# Antibody mutations at the interface with a putative adenylyl-sulfate kinase

The target is a bacterial putative adenylyl-sulfate kinase: MVIWMTGISGAGKTTIANSIIKSYKHKFPNLVNLDGDVIRQMYEDDLGYEEKDRIRQIKRIQKLCLFLENQNLIVIVSALYSNTELMDWNRKNFSEYFEIYLKATIDLVKERDPKGIYEKFAKGEEKNLVGLDIAWHEPKKPNLVIDMDKTKSFSDVKKNIIKNLHFLK

The starting antibody Fv, with its heavy chain (HC) and light chain (LC) each numbered sequentially, is: VH: EVQLVQSGAEVKKPGESLKISCKGSGYNITWSFIGWVRQMPGKGLEWMGIILPDLSVTRYSPSFQGQVTISADKSITTAYLQWSSLKASDTAMYYCARFDLIKGFDYWGQGTLVTVSS VL: DIVMTQTPLSSPVTLGQPASISCRSSQSVTKSRLYIDLSWLQQRPGQPPRLLIYDADYRASGVPDRFSGSGAGTDFTLKISRVEAEDVGVYYCMQDYVYTLTFGGGTKVEIK

A model of the two together, with the target as the first chain:
Amino acid sequence: MVIWMTGISGAGKTTIANSIIKSYKHKFPNLVNLDGDVIRQMYEDDLGYEEKDRIRQIKRIQKLCLFLENQNLIVIVSALYSNTELMDWNRKNFSEYFEIYLKATIDLVKERDPKGIYEKFAKGEEKNLVGLDIAWHEPKKPNLVIDMDKTKSFSDVKKNIIKNLHFLK
Amino acid sequence: EVQLVQSGAEVKKPGESLKISCKGSGYNITWSFIGWVRQMPGKGLEWMGIILPDLSVTRYSPSFQGQVTISADKSITTAYLQWSSLKASDTAMYYCARFDLIKGFDYWGQGTLVTVSS
Amino acid sequence: DIVMTQTPLSSPVTLGQPASISCRSSQSVTKSRLYIDLSWLQQRPGQPPRLLIYDADYRASGVPDRFSGSGAGTDFTLKISRVEAEDVGVYYCMQDYVYTLTFGGGTKVEIK
Repeated sequence: MVIWMTGISGAGKTTIANSIIKSYKHKFPNLVNLDGDVIRQMYEDDLGYEEKDRIRQIKRIQKLCLFLENQNLIVIVSALYSNTELMDWNRKNFSEYFEIYLKATIDLVKERDPKGIYEKFAKGEEKNLVGLDIAWHEPKKPNLVIDMDKTKSFSDVKKNIIKNLHFLK
Repeated sequence: EVQLVQSGAEVKKPGESLKISCKGSGYNITWSFIGWVRQMPGKGLEWMGIILPDLSVTRYSPSFQGQVTISADKSITTAYLQWSSLKASDTAMYYCARFDLIKGFDYWGQGTLVTVSS
Repeated sequence: DIVMTQTPLSSPVTLGQPASISCRSSQSVTKSRLYIDLSWLQQRPGQPPRLLIYDADYRASGVPDRFSGSGAGTDFTLKISRVEAEDVGVYYCMQDYVYTLTFGGGTKVEIK
């Protein structure tokens, strides 16, 4: 099973994925976390943030997910970049797939700015940000959409996600 | 820099066991696959299998399933190829290589020559 | 398993002349324009293999621009625009489409 969590930077993907792993890894030893930022570090940051390299990053993650799913692992993915072709590939190729969209406005993620990247972009010190100078392609067919602008806490988001993940029951 | 250093050449007799090693350095191996490739004398390359060391998850070529054991010790960044009972037909050069999901085998070890003769 | 067929088996070439190596897969290794699971390796005499080309047409770091790859679906080509003495060796195509990795049989490039 592959659980794919997408959204722009600062939407909360990594925080929520880490919290789910912390709570459930003991009960489900075959639960694994694939964080896009961690995968970049593991490959010596060989891919940049231009759209071509973001697509290659998703290809790397997709191929890893396919391998891990075939080994009977349950894979939680935190991946930023999205487009219709990439998400359609996921639905076609994973045997069991659940897509979560953490929807957040640019204003919300600029206010939170947990990595400081939006401040750097405003100063001209950063480029290739999805939702600013790279187009954000909103997922067309997510199984679950969570409006991060309307949520009160990440704990509530986690509870909503868990409610929708049948394997955790 | 990324390096893969293999254990030295081996001369063995049929029926003996053997375990050869491949030590990685210069990168984080947590999510990197290590593959094993056989090259028989004067022949081409044959993929034997891959391992993801962090999860100890392996995939074998159908031709090598049940013939060898691929394992790893992530604490020392080392992958292993092992035979329980060598045959003369196991005489070959054995390479380890890092498998990158978009580049394929991007870094190769120097090879380990295994000679099996009575 | 996906079978990879290389032609020719041997390519004797005059120095400075082009070489062309073909690789054909038994089924498509292309999921989309961006997902081509095909690479080319070079093995010089007495050396381990080295990566030349990945994604069918992207040169690996440090590979001279006289090497180029092309193709999609089932048909792939490696070209050397002007063969140099250091290009002597065996060239392999490889696919990793569904984590059943297979090599082509190899093509020996040699100076005649």

Every structure and binding outcome described here is a computational prediction, not a measurement.

## The heavy-chain loops

The first mutant, HC L52I/V57L, is expected to leave the complex about as strong as before. In CDR-H2, HC I52 rests against target F67, which the leucine only grazed, while position 57 gives up F67 and keeps target Q71. These changes may offset each other. The starting design remains the parent sequence, the best so far and the basis for the next mutant.

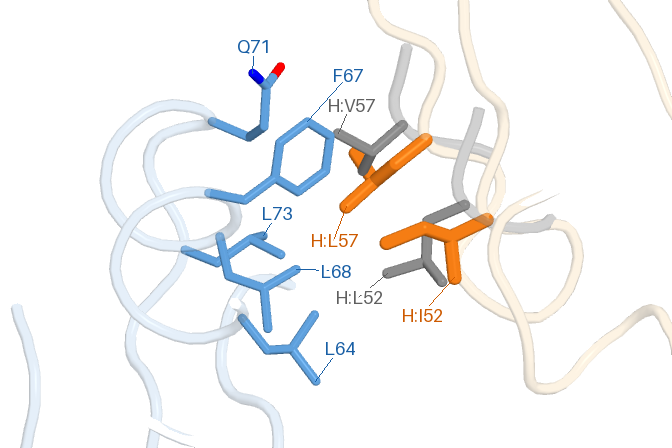
HC L52I/V57L near target F67, L68 and Q71, with old side chains in gray, new ones in orange and target residues in blue. Dashes in these pictures mark polar contacts in a single prediction; a bond that most other predictions lack is treated as absent in the text.

HC I102P is predicted to make the antibody a far looser binder than the parent sequence. The CDR-H3 isoleucine lies against target K59 and R60, whose long side chains offer nonpolar surface below their charged tips. Proline may distort the loop, but the mutant cannot be placed reliably enough to tell. I102 stays.

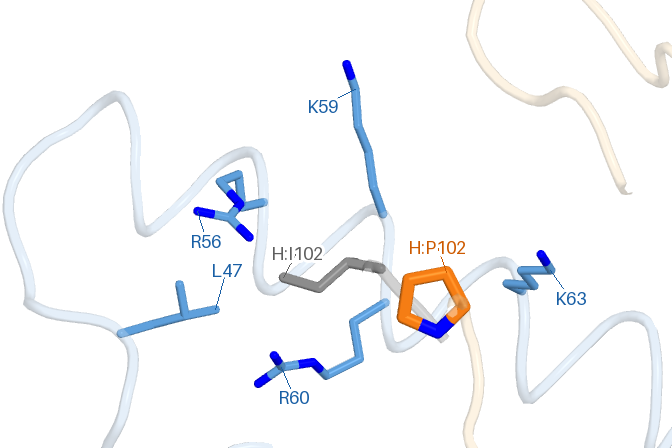
HC I102P with target R56, K59, R60 and K63.

For HC W31K, predicted affinity declines from that of the parent sequence. The CDR-H1 tryptophan covers a hydrophobic patch of target L34, I39, M42, L64 and L68, and makes a backbone hydrogen bond to target Y43. Lysine keeps only M42, suggesting that a slim, charged side chain is a poor substitute for the broad ring. The mutation is dropped.

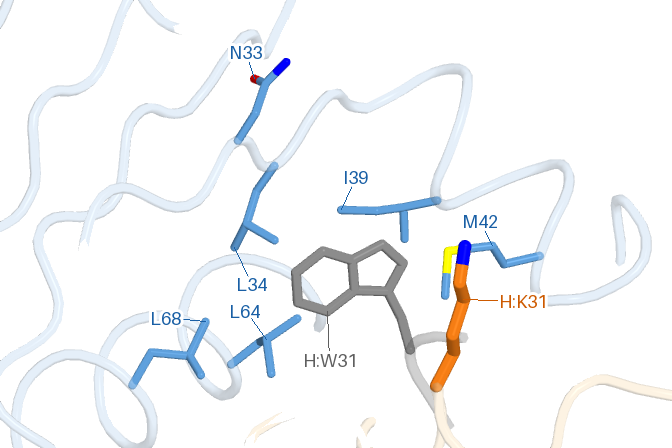
HC W31K with target L34, I39, M42, L64 and L68.

The predicted effect of HC F33Y is weaker binding. The phenylalanine sits against target L64 and F67, greasy neighbors that may leave an added hydroxyl without a partner. That remains a guess, because the mutant's modelled position is uncertain. F33 is retained.

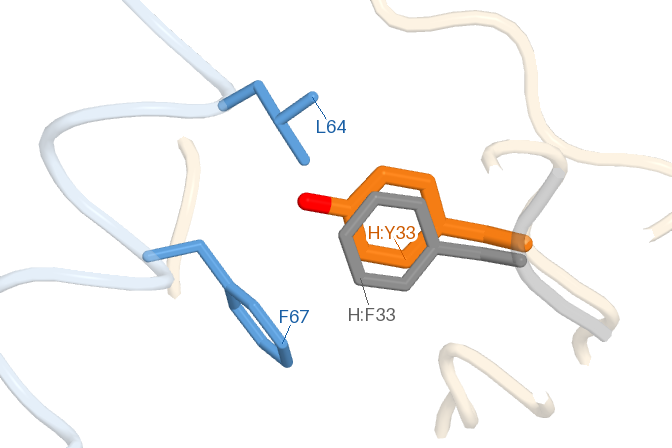
HC F33Y beside target L64 and F67.

## Around target F67 and W89

The HC R59I/LC K31D mutant is judged better than the parent sequence in predicted binding. HC R59 only brushes target Q71, whereas isoleucine packs against target F67. LC K31 hardly reaches target N93, whereas aspartate accepts a hydrogen bond from target W89. Each swaps a glancing contact for a chemically suitable one, so either or both could be responsible. Both enter the parent sequence.

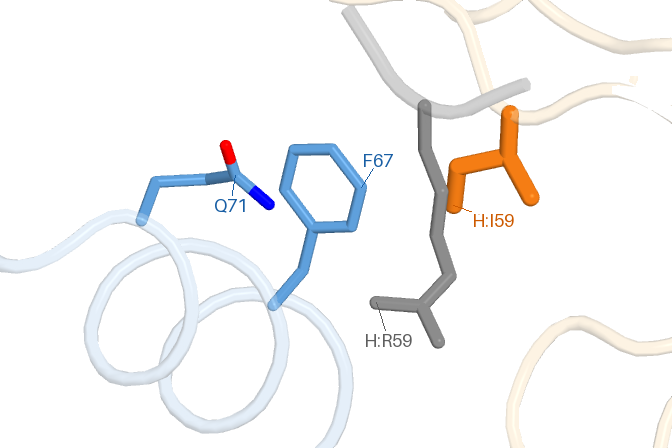
HC R59I beside target F67 and Q71.

## Back in the heavy-chain CDRs

For HC I102D, the model expects binding to fall. Isoleucine contacts target L47, K59 and R60. Aspartate still touches R60 and forms salt bridges with target R56 and R60, but the antibody shifts and loses packing in CDR-H1 and CDR-H2. The new charge pairs apparently do not repay the lost nonpolar contact, and I102 stays.

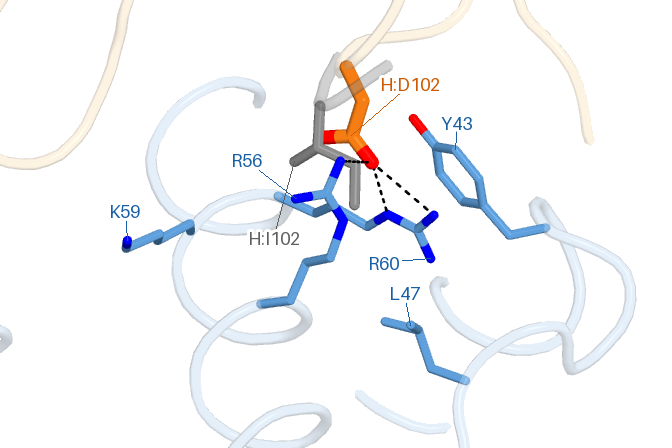
HC I102D with target L47, R56, K59 and R60.

HC W31R is expected to weaken the complex greatly. Tryptophan's contacts with target L34, Y43, L64 and L68 disappear, arginine merely skims target M42, and the binding pose moves. As with lysine, a flexible cation seems ill suited to this hydrophobic patch. The parent sequence is unchanged.

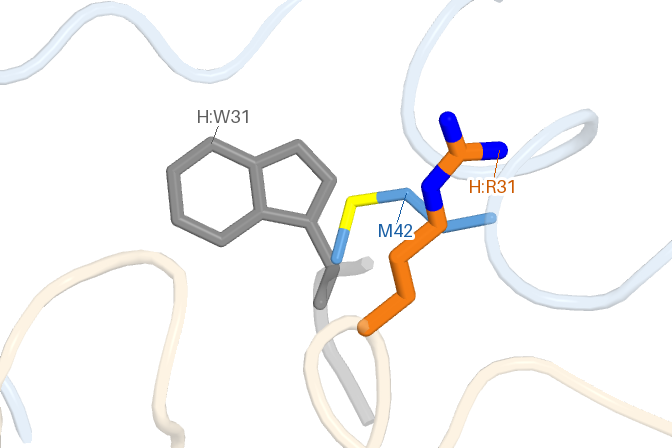
HC W31R near target M42, with the old binder overlaid on the new pose.

HC L52I, this time alone, makes a much looser binder in the prediction. In the current parent sequence the leucine packs against target F67, while isoleucine only grazes target L68. HC W31 also loses target L64, and HC R98 loses its salt bridge to target E44. Isoleucine did reach F67 in the first mutant, so its fit probably depends on neighbors such as HC 57 and 59, both different here. L52 is kept.

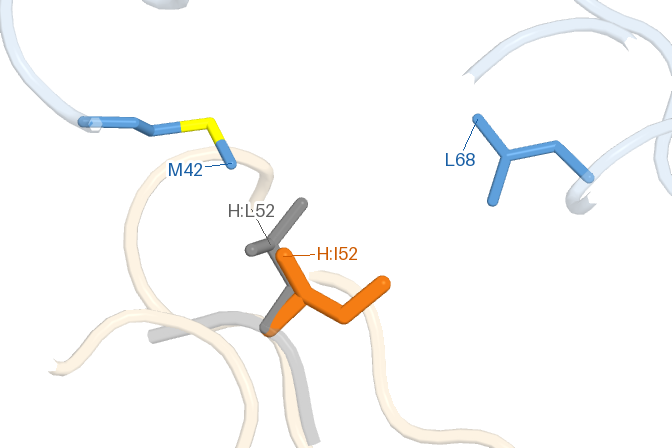
HC L52I near target M42 and L68, with the old binder overlaid on the new pose.

With HC W31Y, predicted affinity drops far below that of the parent sequence. Tyrosine is aromatic, yet of tryptophan's partners it keeps only target M42. Charge alone therefore cannot explain the results at this position, and the size and shape of the indole ring appear to matter. W31 stays.

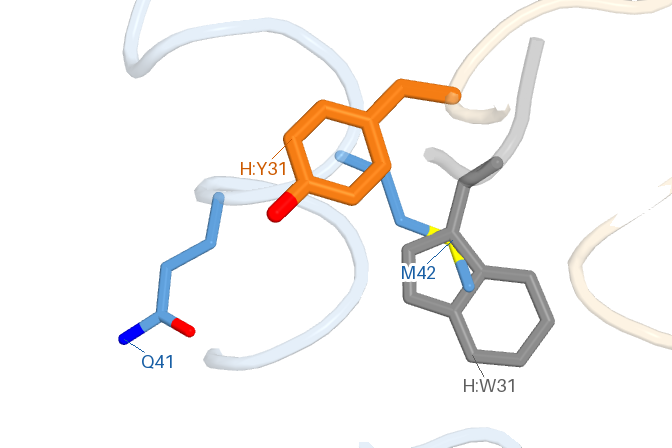
HC W31Y near target Q41 and M42, with the old binder overlaid on the new pose.

## The light-chain side

The expected effect of LC Y54W is that binding gets stronger. This framework tyrosine has no consistent contact with the target, but tryptophan reaches target L47 and R56. The larger ring plausibly spans a gap, offering a flat face that suits both leucine and arginine. The mutation is carried forward.

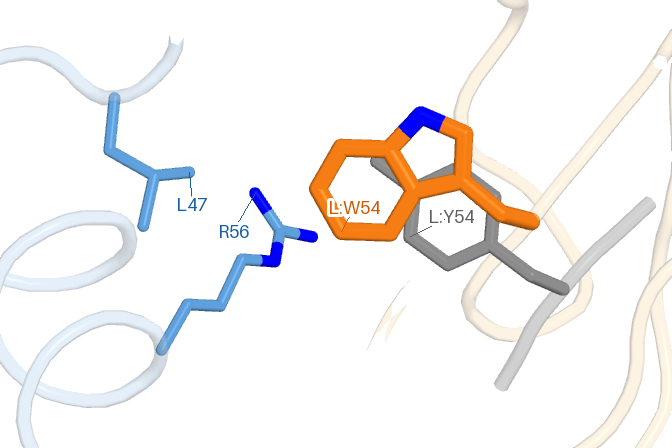
LC Y54W beside target L47 and R56.

Set against the updated parent sequence, LC D31I is judged better in modelled binding. This CDR-L1 position trades its hydrogen bond to target W89 for packing against the same residue. The pose also shifts: HC F33 gains target L64 and HC I50 gains target F67, while some other CDR-H1 contacts go. The benefit may come from giving W89 a nonpolar partner, from the repositioning, or from both. I31 joins the parent sequence.

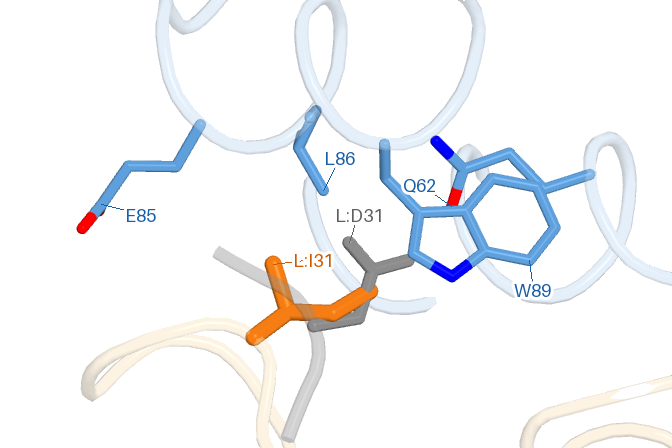
LC D31I with target Q62, E85, L86 and W89, with the old binder overlaid on the new pose.

For LC Y97S, the model expects binding to roughly hold. The CDR-L3 tyrosine leans on target W89, whereas serine makes only faint contact with target K63 and L66. LC Y99 also loses a hydrogen bond to target N70. The contacts do not explain why these losses cost so little. The parent sequence keeps Y97.

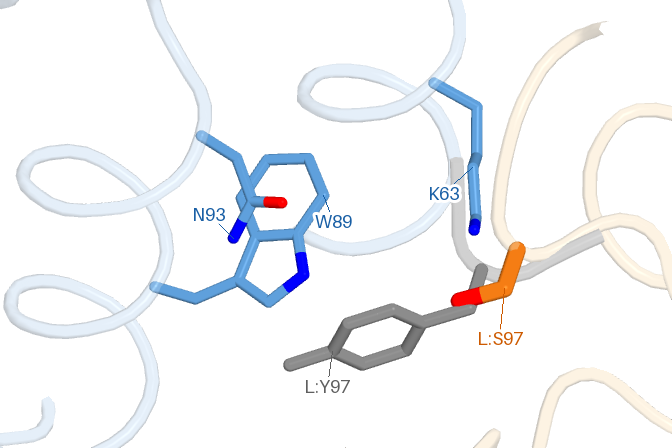
LC Y97S with target K63, W89 and N93.

## The heavy chain, from target E44 to Q71

HC N28K/L101F is expected to weaken the complex severely. Lysine at HC 28 still touches target E44, but loses asparagine's hydrogen bond and forms no salt bridge in return. HC L101 fits among target R60, K63, L64 and F67, while phenylalanine keeps only K63 and L64, perhaps because its rigid ring fits less well. The two effects cannot be separated, and neither mutation is kept.

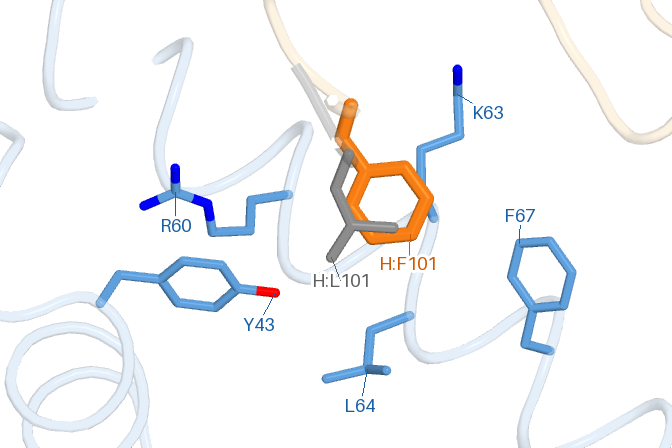
HC L101F with target R60, K63, L64 and F67.

HC V57L, on its own, is predicted to make a tighter binder than the parent sequence. Valine contacts target L68 and Q71, and the longer leucine contacts F67 and Q71. HC L52 also regains target F67, although HC F99 and L101 lose it, so the gain may reflect better CDR-H2 packing around that ring. In the first mutant, with different neighbors at HC 52 and 59, L57 did not reach F67. This time the mutation is kept.

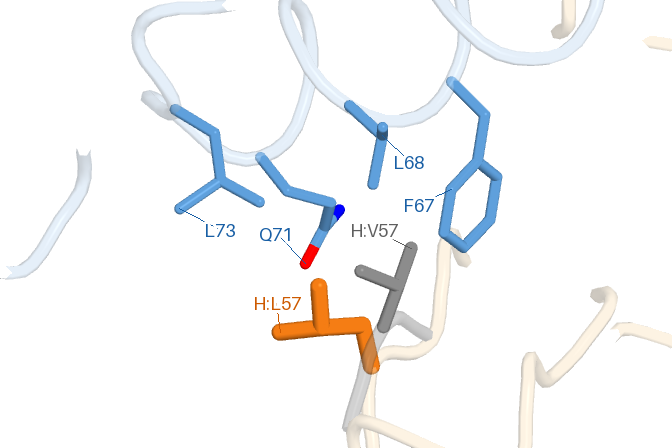
HC V57L with target F67, L68, Q71 and L73.

## What this target wants from a binder

The best design overall carries HC V57L/R59I and LC K31I/Y54W relative to the start. It is predicted to bind far better than the starting antibody, with a confidently modelled interface.

Its sequence is: VH: EVQLVQSGAEVKKPGESLKISCKGSGYNITWSFIGWVRQMPGKGLEWMGIILPDLSLTIYSPSFQGQVTISADKSITTAYLQWSSLKASDTAMYYCARFDLIKGFDYWGQGTLVTVSS VL: DIVMTQTPLSSPVTLGQPASISCRSSQSVTISRLYIDLSWLQQRPGQPPRLLIWDADYRASGVPDRFSGSGAGTDFTLKISRVEAEDVGVYYCMQDYVYTLTFGGGTKVEIK

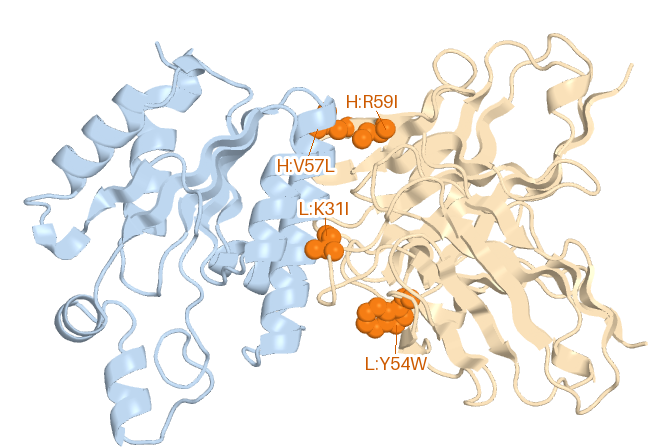
The final complex, with the target in pale blue, the binder in pale orange and side chains that differ from the start as orange spheres.

The predictions favor nonpolar side chains of the right shape. HC 31 wants tryptophan against target M42 and L64. Target F67 is best surrounded by phenylalanine at HC 33 and aliphatic residues in CDR-H2: I50, L52, L57 and I59. In CDR-H3, HC L101 and I102 lie along target R60, with L101 also on target K63.

On the light chain, the predictions favor isoleucine at 31 against target W89 and tryptophan at 54 against target R56, while LC 97 tolerates serine. Polar contacts accompany this packing, including HC N28 with target E44 and LC D37 with target K59 and K63, though no mutant isolates their value.

The predictions argue against lysine, arginine or tyrosine at HC 31, proline or aspartate at HC 102, and the HC N28K/L101F pair. Even conservative changes such as HC F33Y and L52I can be costly in the model, and a new salt bridge is no guarantee of improvement when it displaces good packing.